Q: The target is a DUF4268 domain-containing protein: MESCIKILFSDANFSRIFNKRKPTTDHWMDFSIGSSACHIAVSQIQKRKAVDVELYINDDKELFKSLFAHKDEIEKNMEMELEWKELPERKASRILIEKTVDLDDRATWPEQFDYIMDTCIKMKRAFKRYL

The starting design is an 83-residue minibinder: MLTEEEEKEGFKILVYLWLGQEQLRRAIREGKYEEEVRKEIEFIAELQARYFARTLGLSEEEKEEKRRLYRRWIDEIIEELRQ

Co-folded model of the target and the binder:
């Protein structure tokens, strides 16, 4: 198992093909949340060694404010504290949680996977009733 | 609860997020790394299938059906990468 995991990235010719820098953010996981105004996005941020799970609100400050009015209940249902970023100088607003992870440590990928899935499902569940 | 379509979409997103869509596409189009790419995608599939088997309490029959479902999705991803 472990040797199979390394094969793809240890091949020198294959590594040379993929020498372009990965995007610092590769974000989009569309768990349908029942609204065209927002979606759940997952990002891997290599520079900070982190994973972000966020509700991304495209352009709807009224929706952000409506959700913020339920902040305590939403966070209680998720059992998590979120960062609530209205971003008034931008079209989008973001409601997110970030976890520090070593993105390159494949031994921790199962734990990272479980965290991402748990968080996305909790977020969908907690926000859906207010959309 | 995720629908089957949501589970499929989530799987594809996680494959591309974790393994790198451009890296996978280049590996497939190079023509000699398809088996290695398949094995990497199968690892992600194993993580996701085990997650749902555990959290949903699936029977052995339901686990086997899920394995067949993921095999089909892996074939679709590899075909999409060839395009």
């Amino acid at each position: 198992m472990e040797s199979c995991i390394k094969i793809l990235f240890s091949d020198a010719n294959f590594s040379r093909i993929f020498n372009k820098r990965k995007p610092t953010t590769d974000h989009w996981m569309d768990f349908s949340i029942g609204s065209s105004a927002c979606h759940i996005a997952v990002s891997q941020i290599q520079k900070r060694k982190a994973v972000d799970v966020e509700l991304y609100i495209n352009d709807d400050k009224e929706l952000f404010k409506s959700l913020f009015a339920h902040k305590d209940e939403i966070e209680k249902n998720m059992e998590m504290e979120l960062e609530w970023k209205e971003l008034p100088e931008r079209k989008a607003s973001r409601i997110l949680i970030e976890k520090t992870v070593d993105l390159d440590d494949r031994a921790t990928w199962p734990e990272q996977f479980d965290y991402i899935m748990d968080t996305c499902i909790k977020m969908k569940r907690a926000f859906k009733r207010y959309l | 609860m995720l629908t089957e379509e949501e589970e499929k979409e989530g799987f594809k997103i996680l494959v591309y997020l974790w393994l790198g869509q451009e890296q996978l596409r280049r590996a497939i189009r190079e023509g000699k790394y398809e088996e290695e790419v398949r094995k990497e995608i199968e690892f992600i599939a194993e993580l996701q299938a085990r997650y749902f088997a555990r959290t949903l309490g699936l029977s052995e029959e339901e686990k086997e059906e899920k394995r067949r479902l993921y095999r089909r999705w892996i074939d679709e991803i590899i075909e999409e990468l060839r395009q």

Where do they meet?

A: The binder's first and third helices cover a largely hydrophobic patch around target Trp109, Phe113 and Met117, while its second lies against target Phe14, Ile17 and Phe18. Salt bridges reach target Arg106, Asp114 and Lys124. Every structure and effect on binding here is a computed estimate, not a measurement.

Q: The first step changes binder glutamine 23 and phenylalanine 52 both to arginine. Does binding go down?

A: Yes, predicted binding falls sharply. Originally Gln23 rests on target Phe18 and Phe52 on target Met117, but the variant cannot be placed reliably. Charge probably suits these nonpolar partners poorly, though neither substitution can be blamed alone.

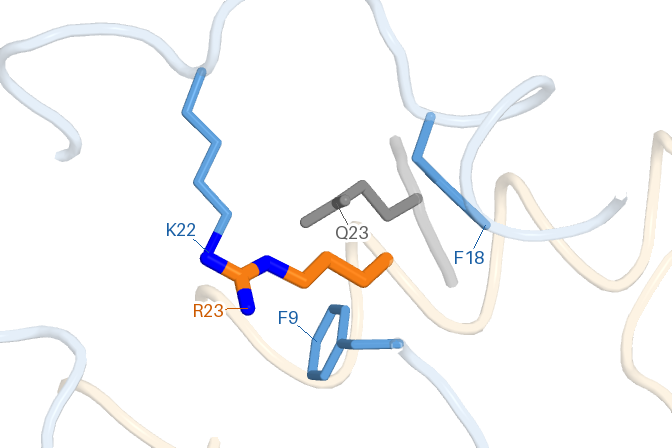
Glutamine 23 (gray) to arginine (orange), overlaid on the earlier pose near target Phe9, Phe18 and Lys22 (blue). Here and below, any dashes link polar atoms that lie close in one sampled model; a bond that most other predictions lack is treated as absent in the text.

Q: Does glycine 10 to asparagine, with leucine 17 to aspartate, improve or worsen binding?

A: It worsens predicted binding greatly, again leaving no dependable pose. Gly10 only grazes target Met29, while Leu17 sits against target Val42 and Gln44. Burying polar groups there may be costly.

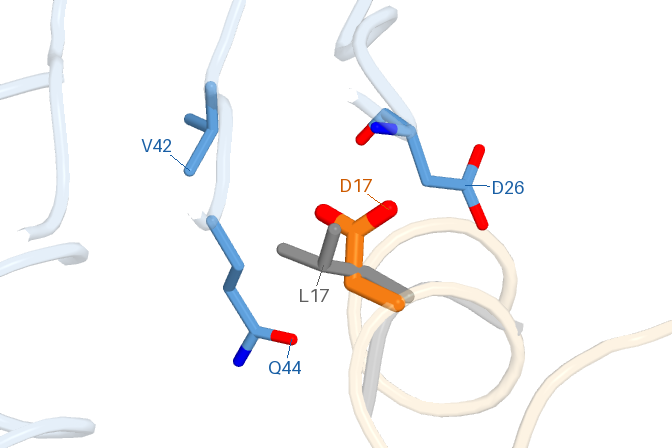
Leucine 17 to aspartate, overlaid on the earlier pose near target Asp26, Val42 and Gln44.

Q: Is binding worse or better with tryptophan 18 to phenylalanine?

A: Far better in the prediction, and this becomes the running best. Both rings touch target Trp109, Gln112, Phe113 and Ile116, so the contacts alone don't explain it. Perhaps the smaller ring fits with less strain.

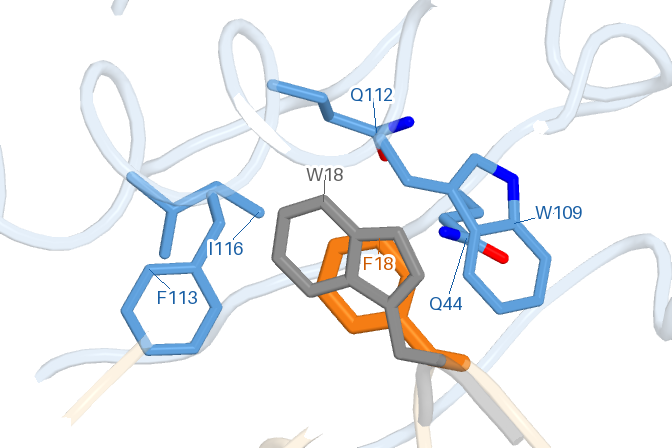
Tryptophan 18 to phenylalanine, among target Trp109, Gln112, Phe113 and Ile116.

Q: If we change glutamine 48 to isoleucine, do we lose affinity?

A: Yes, predicted affinity falls steeply. Gln48 lies on target Phe113, whereas isoleucine finds no lasting partner. A shorter side chain that branches near the backbone may lack the reach.

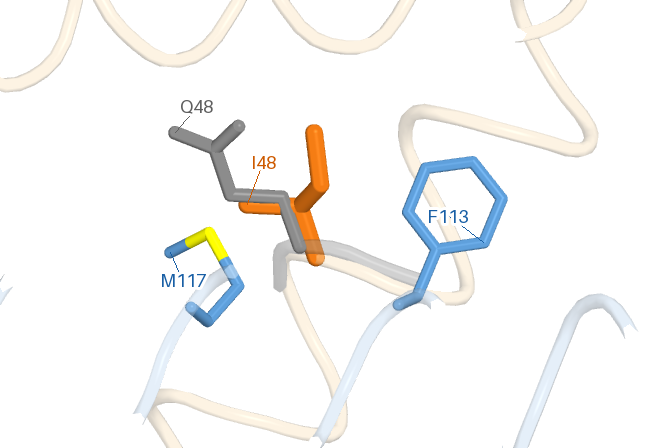
Glutamine 48 to isoleucine, near target Phe113 and Met117.

Q: After glycine 10 to leucine and phenylalanine 43 to tyrosine, does binding drop?

A: No, it is predicted to rise, and both join the running best. Leu10 reaches target Phe31, Met117 and Cys120, plausibly filling a hydrophobic space that glycine leaves empty. Tyr43 keeps target Trp109 and trades target Ile5 for Arg106. This step alone cannot divide the credit.

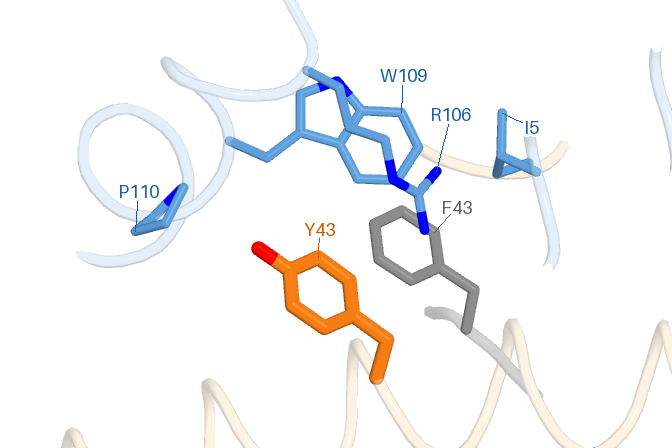
Phenylalanine 43 to tyrosine, near target Ile5, Arg106 and Trp109.

Q: Can you tell me whether leucine 17 to tryptophan helps or hurts?

A: Neither; it looks neutral in the model, so leucine stays. Leu17 touches target His27, Met29 and Gln44. Tryptophan spreads across target Val42, Ser43, Gln44, Val51 and Ile116 and hydrogen-bonds to Gln112, but contacts lost elsewhere, including binder Phe18 with target Ile116, may offset that.

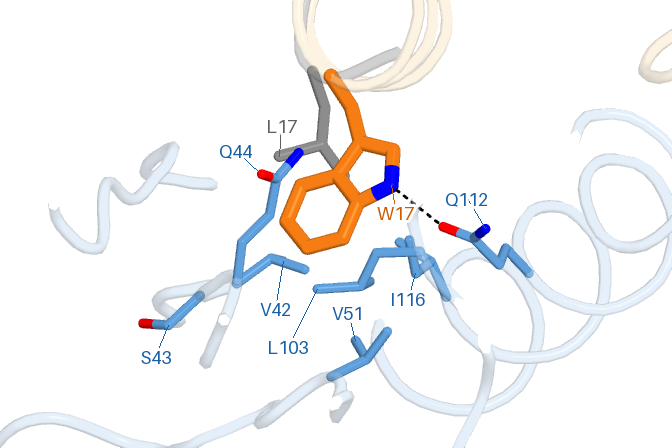
Leucine 17 to tryptophan, near target Val42, Gln44, Gln112 and Ile116.

Q: Is binding worse or better with tyrosine 43 back to phenylalanine?

A: Neither; it is computed to be about the same, and tyrosine stays. The ring keeps target Trp109 while losing Arg106. Since the hydroxyl seems dispensable, binder Leu10 probably accounts for the earlier paired gain.

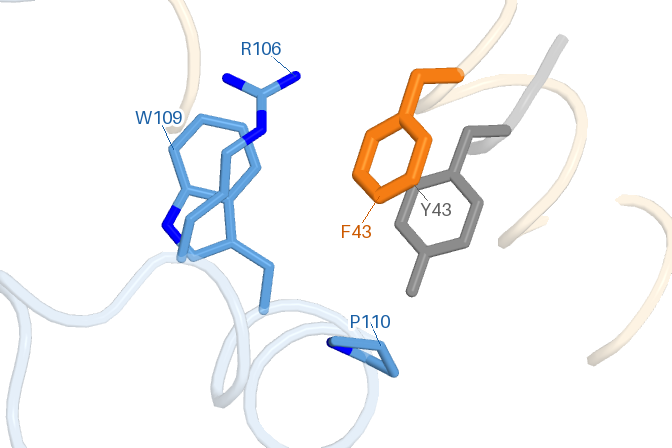
Tyrosine 43 to phenylalanine, near target Arg106, Trp109 and Pro110.

Q: If we change arginine 26 to tyrosine, do we lose affinity?

A: No, predicted affinity holds, though the substitution isn't carried forward. Tyrosine settles on target Ile17, which arginine only brushes, but binder Glu30 and Tyr33 lose hydrogen bonds to target Asn13, possibly an even trade.

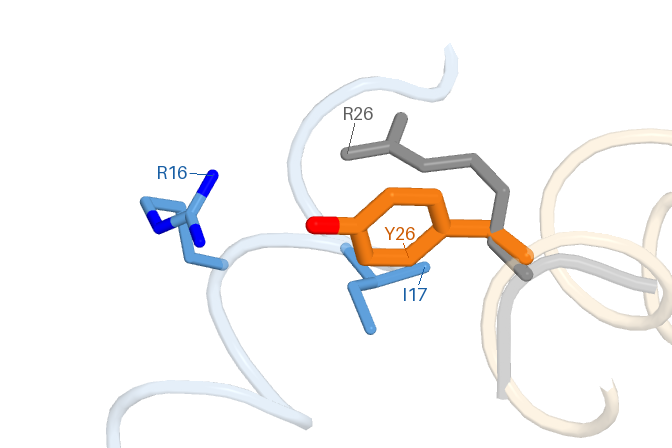
Arginine 26 to tyrosine, beside target Arg16 and Ile17.

Q: After arginine 54 to lysine, does binding go down?

A: No, it stays level in the model, and arginine remains. Either forms a salt bridge with target Asp114, suggesting that either positive group will serve.

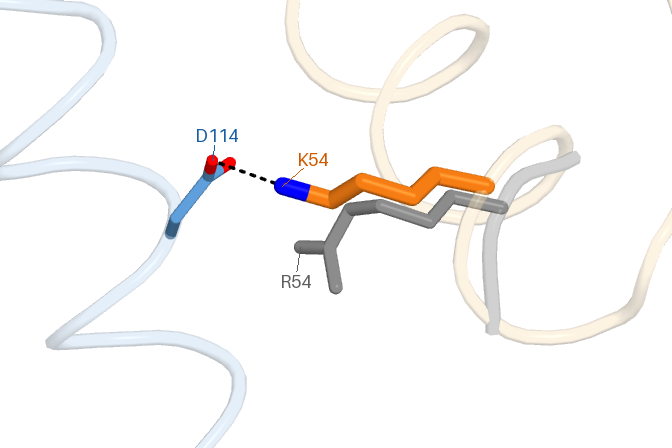
Arginine 54 to lysine, beside target Asp114.

Q: Does tyrosine 51 to leucine improve or worsen binding?

A: It worsens predicted binding severely. Tyr51 spans target Asp114, Met117, Asp118 and Ile121 and hydrogen-bonds to Asp118, while leucine keeps only Met117. In this design, nothing seems to make up for the broad ring and its hydroxyl.

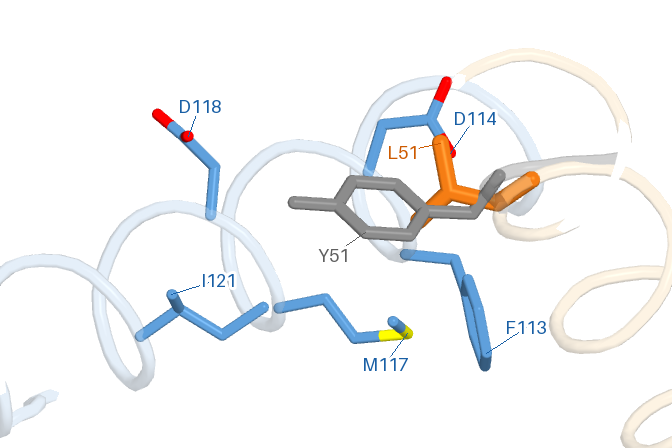
Tyrosine 51 to leucine, near target Asp114, Met117, Asp118 and Ile121.

Q: Is binding worse or better with glutamate 36 to histidine?

A: Neither, by the prediction, so the running best stands. Histidine reaches target Phe14 where glutamate has no stable partner, but the binder's lost hydrogen bonds to target Asn13 may cancel the benefit.

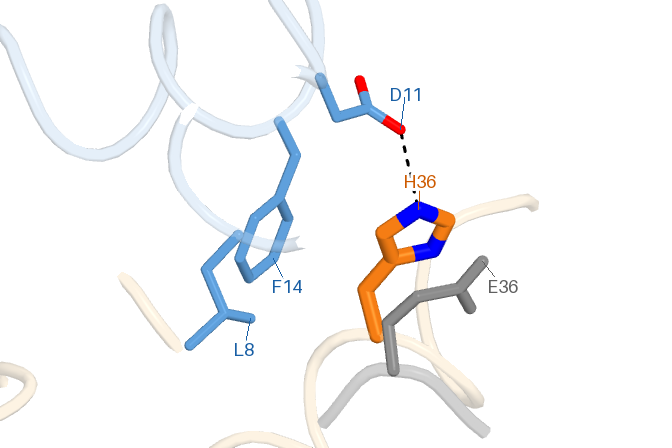
Glutamate 36 to histidine, near target Leu8, Asp11 and Phe14.

Q: If we shorten leucine 47 to valine, do we lose affinity?

A: No, affinity is expected to hold, with leucine retained. Valine gives up target Pro110 but still meets Phe113, which may be the contact that matters more.

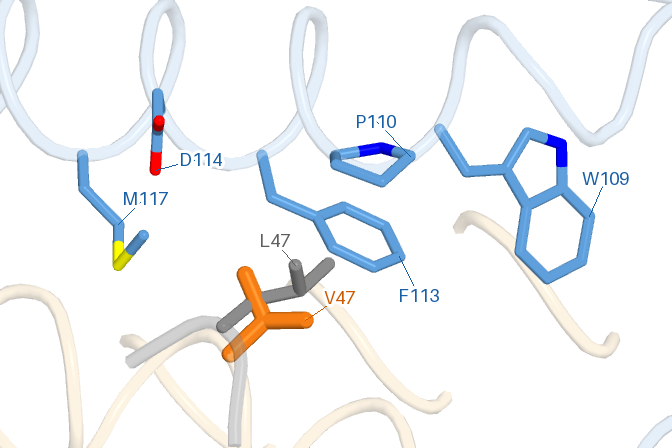
Leucine 47 to valine, near target Trp109, Pro110 and Phe113.

Q: After glutamine 48 to methionine, does binding fall?

A: No, predicted binding goes up, giving a new running best. Both residues touch target Phe113 and Met117 here. Methionine has the reach that isoleucine lacks, and its nonpolar end probably suits these partners better than an amide does.

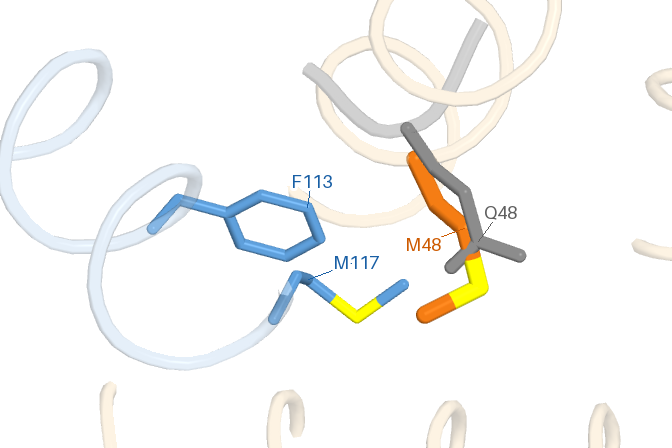
Glutamine 48 to methionine, beside target Phe113 and Met117.

Q: Does glutamate 36 to isoleucine improve or worsen binding?

A: Neither; the prediction is neutral, and glutamate stays. In the current design either residue rests on target Leu8, so charge seems unimportant here.

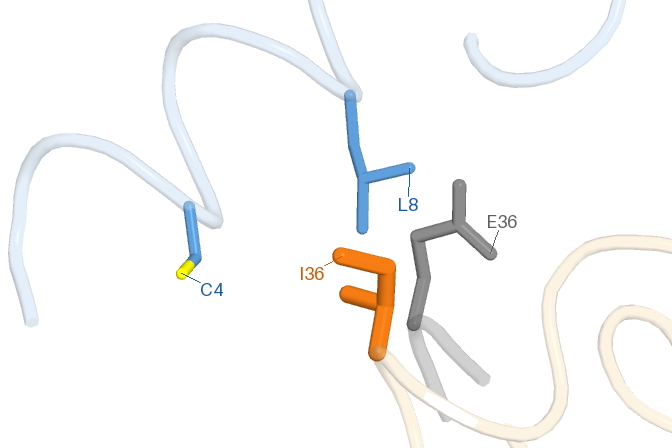
Glutamate 36 to isoleucine, near target Cys4 and Leu8.

Q: Is binding worse or better with tyrosine 33 to leucine?

A: About unchanged in the model, so tyrosine remains. This loop position loses its packing and hydrogen bond with target Asp11 but keeps target Phe14, which apparently suffices.

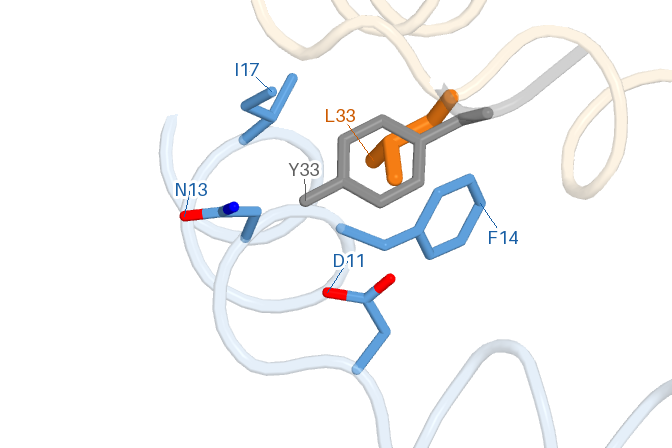
Tyrosine 33 to leucine, near target Asp11, Asn13 and Phe14.

Q: If we change leucine 2 to tyrosine, do we lose affinity?

A: Yes, computed affinity falls. Leu2 touches target Phe31 and Ile121, but tyrosine keeps only Ile121, and binder Glu9 loses its hydrogen bonds to target Ser32. The larger ring may unsettle this end of the interface.

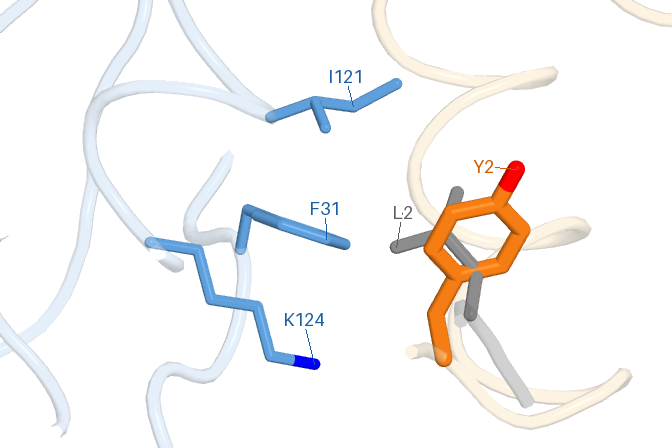
Leucine 2 to tyrosine, near target Phe31, Ile121 and Lys124.

Q: After binder leucine 14 to methionine and phenylalanine 18 to isoleucine, does binding go down?

A: No, it is predicted to stay level, and neither is adopted. Met14 keeps leucine's partners, target Phe113, Ile116 and Met117. Ile18 holds target Trp109 but loses Leu103, Gln112, Phe113 and Ile116. Binder Leu17 picks up target Ser43 and Ile116, perhaps compensating.

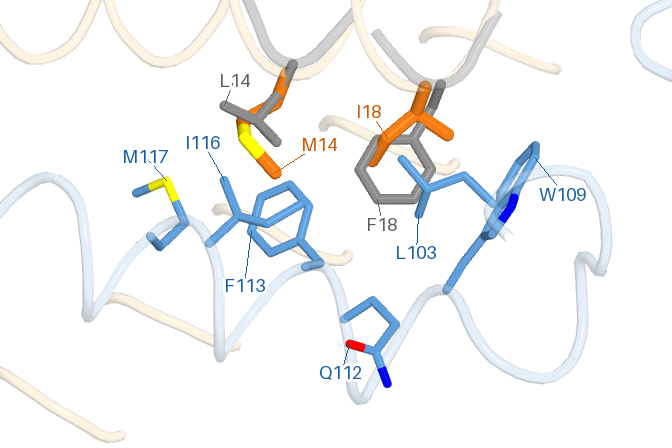
Leucine 14 to methionine and phenylalanine 18 to isoleucine, near target Trp109, Phe113, Ile116 and Met117.

Q: Does tyrosine 16 to alanine, together with tyrosine 51 to leucine, improve or worsen binding?

A: Neither; the pair is modelled as neutral, and the running best stands. Tyr16 has no persistent contact, whereas Ala16 meets target Trp28 and Met29. Leu51 loses the hydrogen bond to target Asp118 and lies on target Phe113 and Asp114. A shifted pose may cushion the loss seen earlier with leucine, but this design also carries Met48, so alanine cannot take sure credit.

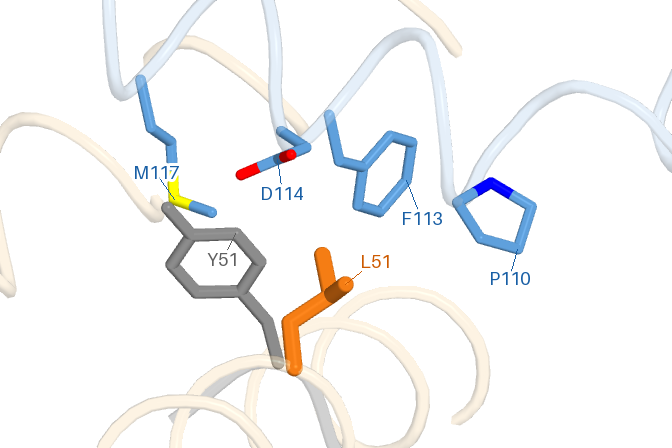
Tyrosine 51 to leucine, with the old binder overlaid on the new pose near target Pro110, Phe113, Asp114 and Met117.

Q: Which design comes out best overall?

A: The one combining glycine 10 to leucine, tryptophan 18 to phenylalanine, phenylalanine 43 to tyrosine and glutamine 48 to methionine. It is predicted to bind far better than the start, with a confidently modelled interface.

Its sequence is: MLTEEEEKELFKILVYLFLGQEQLRRAIREGKYEEEVRKEIEYIAELMARYFARTLGLSEEEKEEKRRLYRRWIDEIIEELRQ

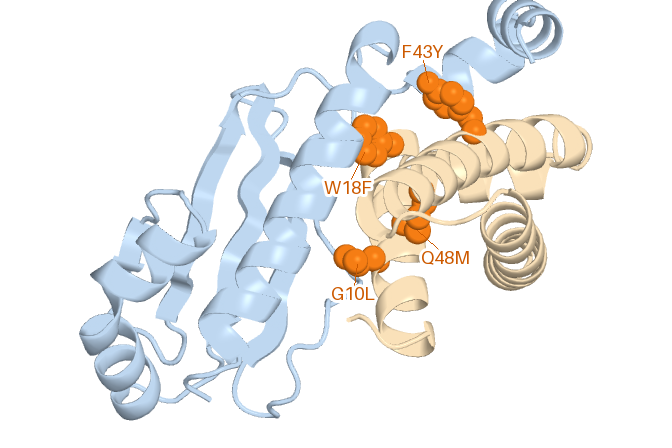
The final complex, with the target pale blue, the binder pale orange and side chains that differ from the start as orange spheres.

Q: What does this target want from a binder?

A: The predictions favor well-fitted nonpolar side chains around target Trp109, Phe113 and Met117. On the binder, that means phenylalanine over tryptophan at 18, long, flexible methionine at 48 and probably leucine at 10. They also favor keeping Leu2 against target Phe31 and Tyr51 against target Asp118, although the need for that tyrosine depends on the rest of the design. Binder positions 26, 33, 36, 43 and 47 tolerate the alternatives tried, and 54 accepts arginine or lysine.

They argue against isoleucine at 48, tyrosine at 2, paired arginines at 23 and 52, and asparagine at 10 with aspartate at 17. Extra contacts alone, as with tryptophan at 17, need not raise predicted affinity.